# A nanobody against the minor capsid protein from Eubacteriales

Target, the minor capsid protein (possibly one domain of it): MSILQALQDFLEGYEGMELRPLGEILTDLTRAAPPSYSLAPAGGGTATQDVVGNRYYPSRYHFFALECAGDEADRAENYDFLESLASWLEDQEDQGNYPELPGRYSVEGIAVQYATLYDISQNGAGLYQVQIELTIKKEVVPNG

Starting nanobody, numbered sequentially like the target: EVQLVESGGGLVQAGGSLRLSCVASGITIESRLMAWYRQPPGNERDWVATILYDLKIYADSVKGRFTVSRDNAKNTLYLQMNSLEPEDTATYYCWDNANQIWGQGTLVTVSS

All structures and binding effects described here are computed predictions; none has been measured.

## Around the binder's CDR1 and CDR2 loops

The first mutant changes serine 31 to glutamate in CDR1, where the serine has no steady contact with the target. The prediction: probably a neutral change. Glu31 forms a salt bridge with the target's Arg31, perhaps worth little because water competes for both charges. The starting design remains the current lead.

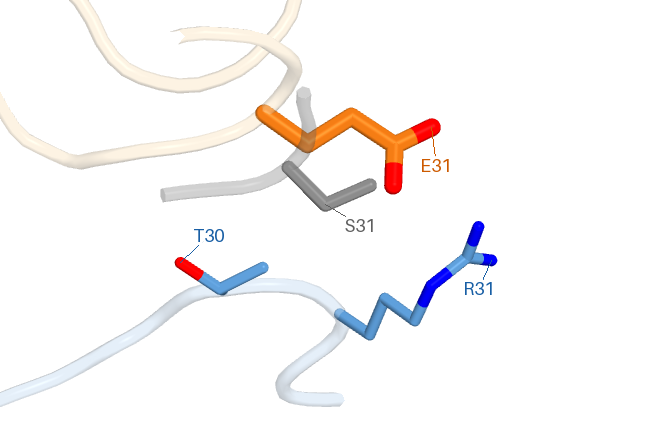
Serine 31 to glutamate near the target's Thr30 and Arg31, with the old side chain gray, the new one orange and target residues blue. The close-ups each come from a single predicted structure, whose polar contacts are dashed; a bond that most other predictions lack is treated as absent in the text.

Next, arginine 32 to asparagine is paired with isoleucine 57 to phenylalanine. Arg32 has no steady contact, while Ile57 in CDR2 rests against the target's Phe64 and Tyr118. This binder is predicted to grip the target far worse, and no reliable bound arrangement emerges. The larger ring may crowd its aromatic neighbors, but either mutation could be responsible.

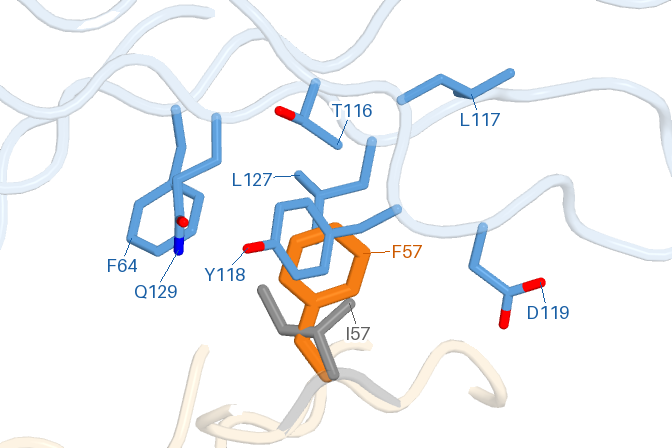
Isoleucine 57 to phenylalanine, laid onto the earlier pose, near the target's Phe64, Tyr118 and Leu127.

Another mutant combines leucine 52 to tyrosine with glutamine 100 to glutamate. Leu52 lies against the target's Ile25 and Leu66, and Gln100 in CDR3 touches its Leu4. The modelled hold on the target loosens greatly, and the binder cannot be placed with confidence. Extra bulk and a new negative charge are both plausible causes.

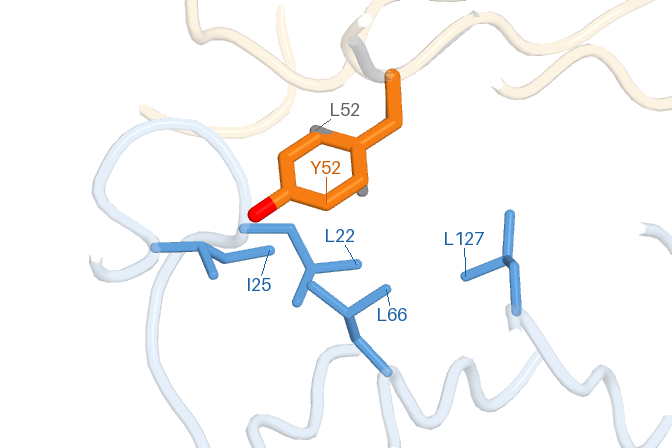
Leucine 52 to tyrosine, laid onto the earlier pose, among the target's Leu22, Ile25, Leu66 and Leu127.

## The target's Ser38 strand and Tyr118 region

In CDR3, the binder's Asn97 hydrogen-bonds to the target's Ser38. Relative to the current lead, asparagine 97 to isoleucine seems, in the prediction, to strongly disfavor complex formation. No dependable structure results. Isoleucine's side chain cannot hydrogen-bond, and its branching may fit poorly against the strand.

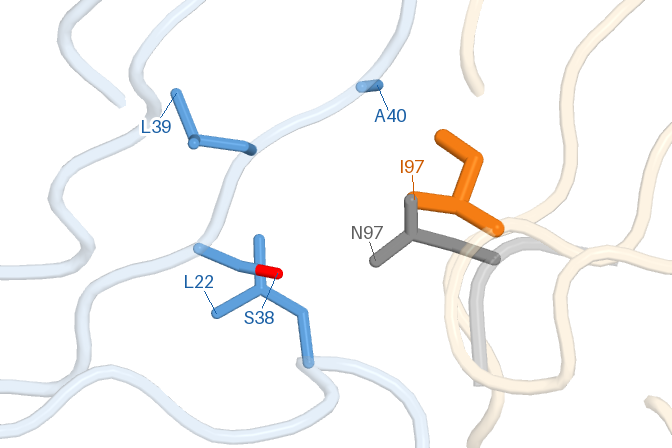
Asparagine 97 to isoleucine, laid onto the earlier pose, beside the target's Ser38, Leu39 and Ala40.

The mutation of asparagine 97 to phenylalanine replaces the same partner of Ser38 with an aromatic ring. This mutant is predicted to underperform the current lead by a wide margin, and its placement is uncertain. Two differently shaped hydrophobic residues faring alike suggests that the site prefers a small polar group.

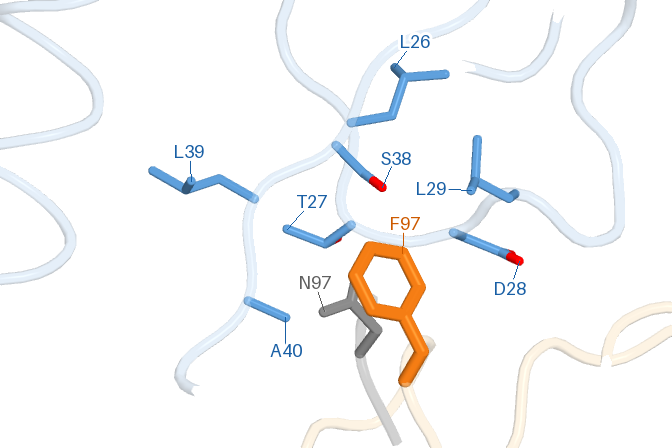
Asparagine 97 to phenylalanine near the target's Thr27, Leu29, Ser38 and Ala40.

In CDR2, leucine 55 to histidine comes together with isoleucine 57 to proline. Leu55 contacts the target's Asp119, Ile120, Ser121 and Leu127, and Ile57 contacts Phe64 and Tyr118. Computed binding is likely better, and this mutant becomes the current lead.

His55 keeps the leucine's neighbors and adds a hydrogen bond to Asp119. Pro57 gives up Phe64 and sits against Tyr118 and Leu127. Proline restricts the backbone and may steady the loop, but the gain cannot be assigned to either mutation alone.

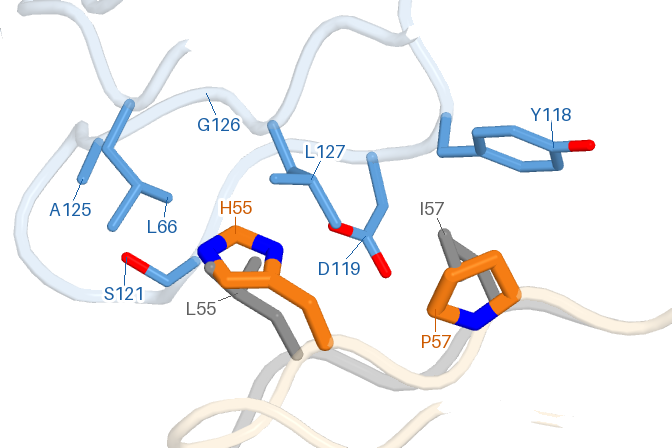
Leucine 55 to histidine and isoleucine 57 to proline beside the target's Tyr118, Asp119, Ser121 and Leu127.

In this lead, the binder's Asn97 hydrogen-bonds to both the target's Ser38 and the backbone of Leu39. Changing asparagine 97 to glutamine gives what is probably a worse binder, by prediction. Gln97 keeps the Ser38 bond but trades the Leu39 backbone for that of Leu22. The amide is the same, so the extra methylene presumably puts it in a less favorable place.

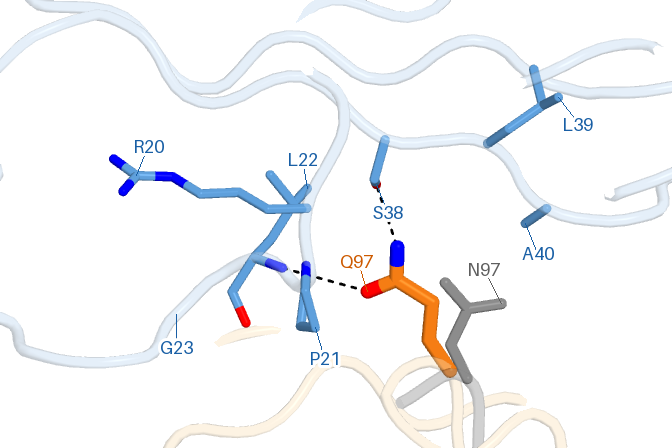
Asparagine 97 to glutamine near the target's Leu22, Ser38 and Leu39.

## Around the target's Phe64

The binder's Leu33, in CDR1, leans on the target's Phe64. With leucine 33 to valine, the binder is expected to grip the target worse. Val33 touches Leu26 instead, apparently too short to reach the ring. The binder's Leu52 picks up Phe64 and Leu127, while its Asp54 loses Ser121.

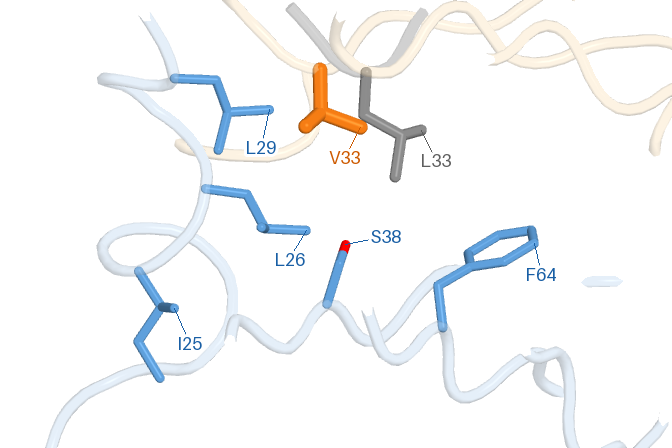
Leucine 33 to valine near the target's Leu26, Leu29 and Phe64.

Leucine 33 to isoleucine is then combined with leucine 52 to tyrosine. Leu33 contacts the target's Phe64, and Leu52 only grazes Leu127 in the current lead. The predicted hold loosens sharply, with no trustworthy bound structure. Both mutants carrying Tyr52 have fared badly, which casts suspicion on its bulk, although each has a second mutation.

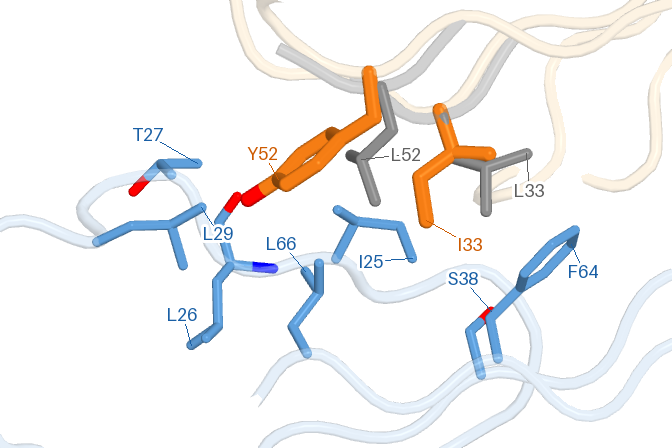
Leucine 33 to isoleucine and leucine 52 to tyrosine, laid onto the earlier pose, near the target's Ile25, Phe64 and Leu66.

Asparagine 97 to tyrosine replaces the amide that bonds to the target's Ser38 and Leu39 backbone. In the model, this seems to strongly disfavor complex formation. Tyr97 settles against Leu22 and Phe64, the binder shifts, and its His55 trades its hydrogen bond with Asp119 for one to that residue's backbone. The ring seems to find room only by displacing the binder, so new hydrophobic contact need not mean a better fit.

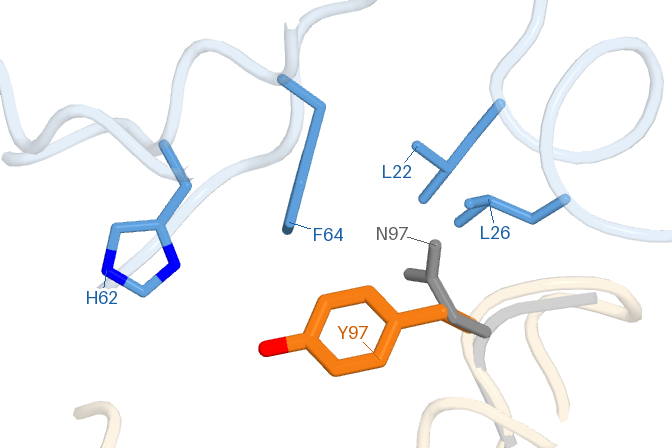
Asparagine 97 to tyrosine, with the old binder laid onto the new pose, near the target's Leu22, His62 and Phe64.

Leucine 33 to arginine puts a long, charged side chain where leucine meets the target's Phe64. This mutant is predicted to fall far behind the current lead and has no convincing placement. Burying a charge in hydrophobic surroundings is a likely cost.

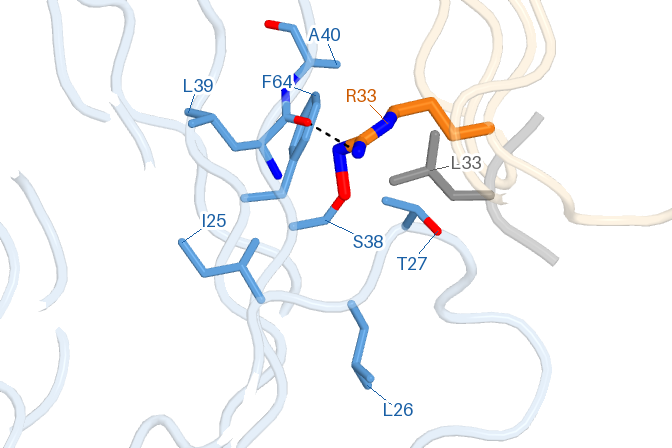
Leucine 33 to arginine near the target's Ile25, Leu26, Ser38 and Phe64.

## The binder's CDR2 tip and neighboring CDR1

The binder's His55 hydrogen-bonds to the target's Asp119 and also contacts Ile120, Ser121 and Leu127. For histidine 55 to asparagine, computed binding is likely far worse, and the complex is poorly defined. One possibility is that the amide sheds water beside Ile120 and Leu127 without finding a good hydrogen-bond partner.

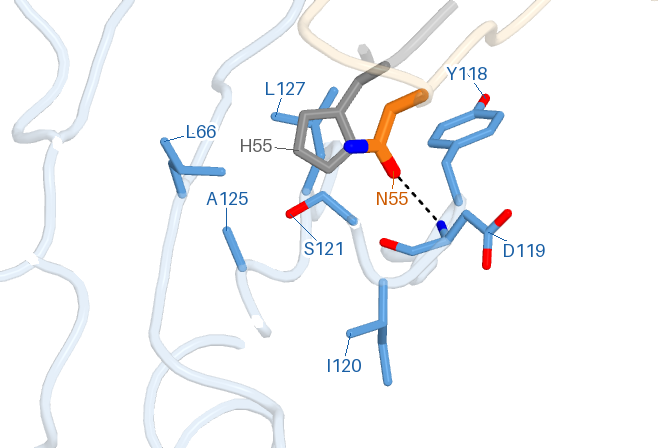
Histidine 55 to asparagine near the target's Asp119, Ile120, Ser121 and Leu127.

Leucine 33 to alanine trims the side chain facing the target's Phe64 to a methyl group. The prediction: probably a much worse binder, with no reliable placement. Valine costs something and alanine costs more, which suggests that this position needs leucine's reach as well as its nonpolar character.

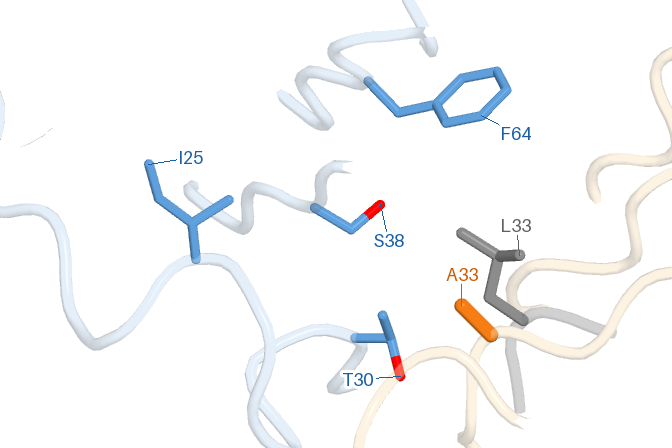
Leucine 33 to alanine near the target's Ile25, Thr30, Ser38 and Phe64.

The binder's Asp54 lies against the target's Ser121. With aspartate 54 to tryptophan, the modelled grip is far worse, and the binder finds no well-defined position. The indole may be too large here, or the loop may need aspartate to keep its shape.

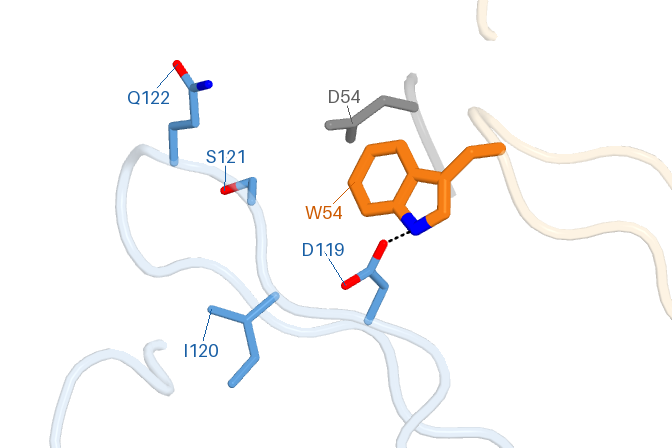
Aspartate 54 to tryptophan beside the target's Asp119, Ile120, Ser121 and Gln122.

## CDR3 and CDR2 on either side of the site

The binder's Gln100 only brushes Leu4 in the target's N-terminal helix. With glutamine 100 to arginine, the predicted hold tightens, and this mutant becomes the current lead. Arg100 lies against Leu4 and hydrogen-bonds to the target's Gln5 and Gln8. Arginine likely suits this helix because its long stem covers nonpolar surface while its tip donates hydrogen bonds.

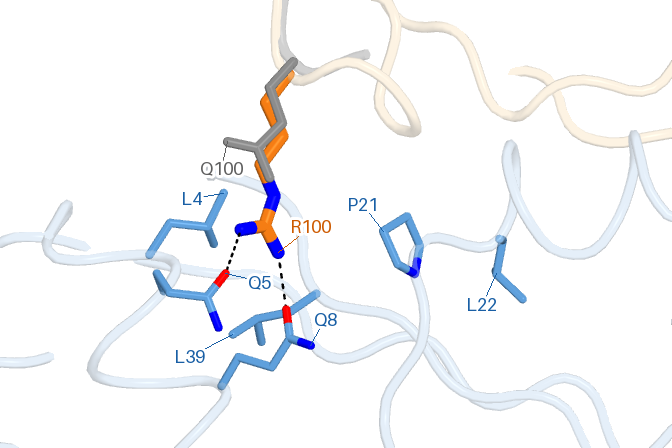
Glutamine 100 to arginine beside the target's Leu4, Gln5 and Gln8.

The next mutant joins serine 31 to leucine with asparagine 97 to leucine. Ser31 has no steady contact, and Asn97 bonds to the target's Ser38. The pair is predicted to strongly disfavor complex formation, and no credible complex emerges. Earlier hydrophobic replacements make position 97 the likelier cause, though it is not isolated here.

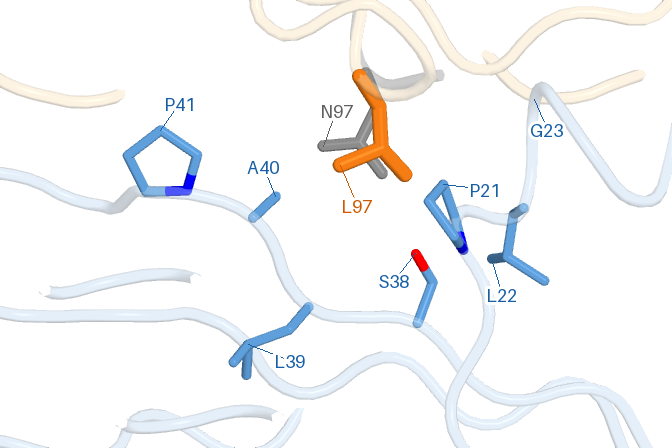
Asparagine 97 to leucine, laid onto the earlier pose, near the target's Leu22, Ser38, Leu39 and Ala40.

Histidine 55 to alanine removes a ring that now hydrogen-bonds to the target's Asp119 and touches Leu66, Ser121, Gly126 and Leu127. This mutant is predicted to outperform the current lead, and takes its place.

Ala55 nestles against Ile120 and Leu127, and the binder shifts. Its Leu52 gains the target's Leu66 and Leu127, and its Tyr53 gains Ile120. In the framework, its Asp46 loses a salt bridge to the target's Arg60, and its Arg45 a backbone bond to Gly44. A methyl group may let CDR2 seat better on this hydrophobic patch, without the cost of burying asparagine's amide. The Asp119 bond is evidently dispensable.

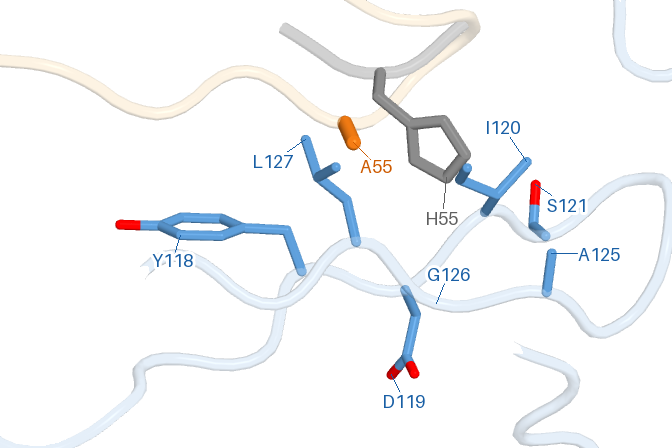
Histidine 55 to alanine near the target's Asp119, Ile120 and Leu127.

Alanine 55 to histidine is then paired with asparagine 97 to glutamine. Ala55 contacts the target's Ile120 and Leu127, while Asn97 now only skims Ser38, Leu39 and Ala40. Computed binding is likely far worse, so the current lead stays.

His55 regains its bond to Asp119, and Gln97 bonds to Ser38 and touches Pro21. However, the binder shifts, its Leu52 loses Leu127, and its Tyr53 and Asp54 lose Ile120. Each new residue has fared worse than its alternative in a single comparison, so both probably contribute.

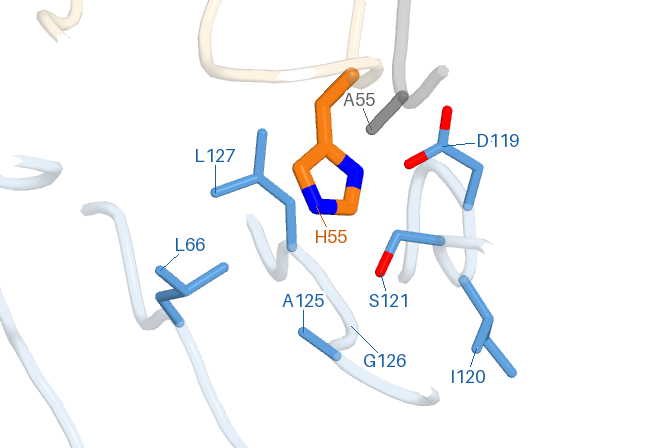
Alanine 55 to histidine near the target's Asp119, Ile120, Ser121 and Leu127.

## What this target wants

The best design carries leucine 55 to alanine, isoleucine 57 to proline and glutamine 100 to arginine. It is predicted to bind far better than the starting design, with a confidently modelled interface.

Its sequence: EVQLVESGGGLVQAGGSLRLSCVASGITIESRLMAWYRQPPGNERDWVATILYDAKPYADSVKGRFTVSRDNAKNTLYLQMNSLEPEDTATYYCWDNANRIWGQGTLVTVSS

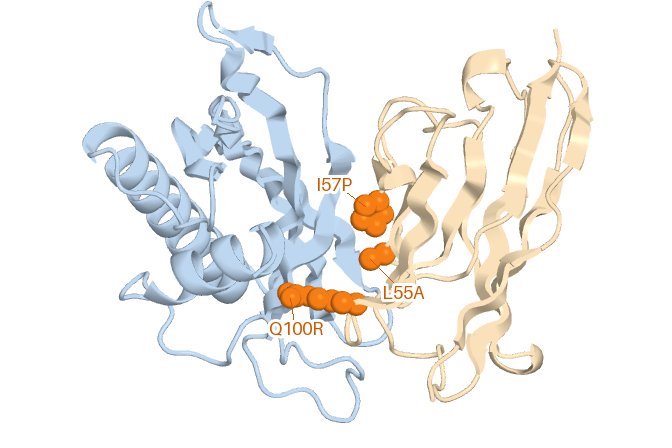
The whole final complex, with the target pale blue, the binder pale orange and the side chains that differ from the start as orange spheres.

The predictions favor close nonpolar packing on the target's strands. The binder's Leu33 meets Phe64, Leu52 meets Leu66 and Leu127, and Tyr53 meets Leu29 and Ile120. A small Ala55 fits against Ile120 and Leu127, and Pro57 rests on Tyr118, although proline's own contribution is never isolated.

The binder's Tyr37, Trp95 and Trp102 surround the target's Pro41, while its Trp47 pairs backbones with Ala42 and touches His62 and Gln129. These positions are never mutated, so their importance is inferred from contacts alone.

Among polar residues, the predictions favor Arg100, which ends up against the target's Leu4 and bonded to Gln8, and the retention of Asp54, which bonds to Ser121. They also favor the short amide of Asn97, even though its light contacts in the best design do not explain that preference.

They disfavor shorter or charged residues at binder position 33, tryptophan at 54, asparagine at 55, and longer or hydrophobic side chains at 97. Tyrosine at 52 is suspect too. Overall, they favor side chains that let the loops seat well, since an added salt bridge or hydrogen bond does not by itself ensure better predicted binding.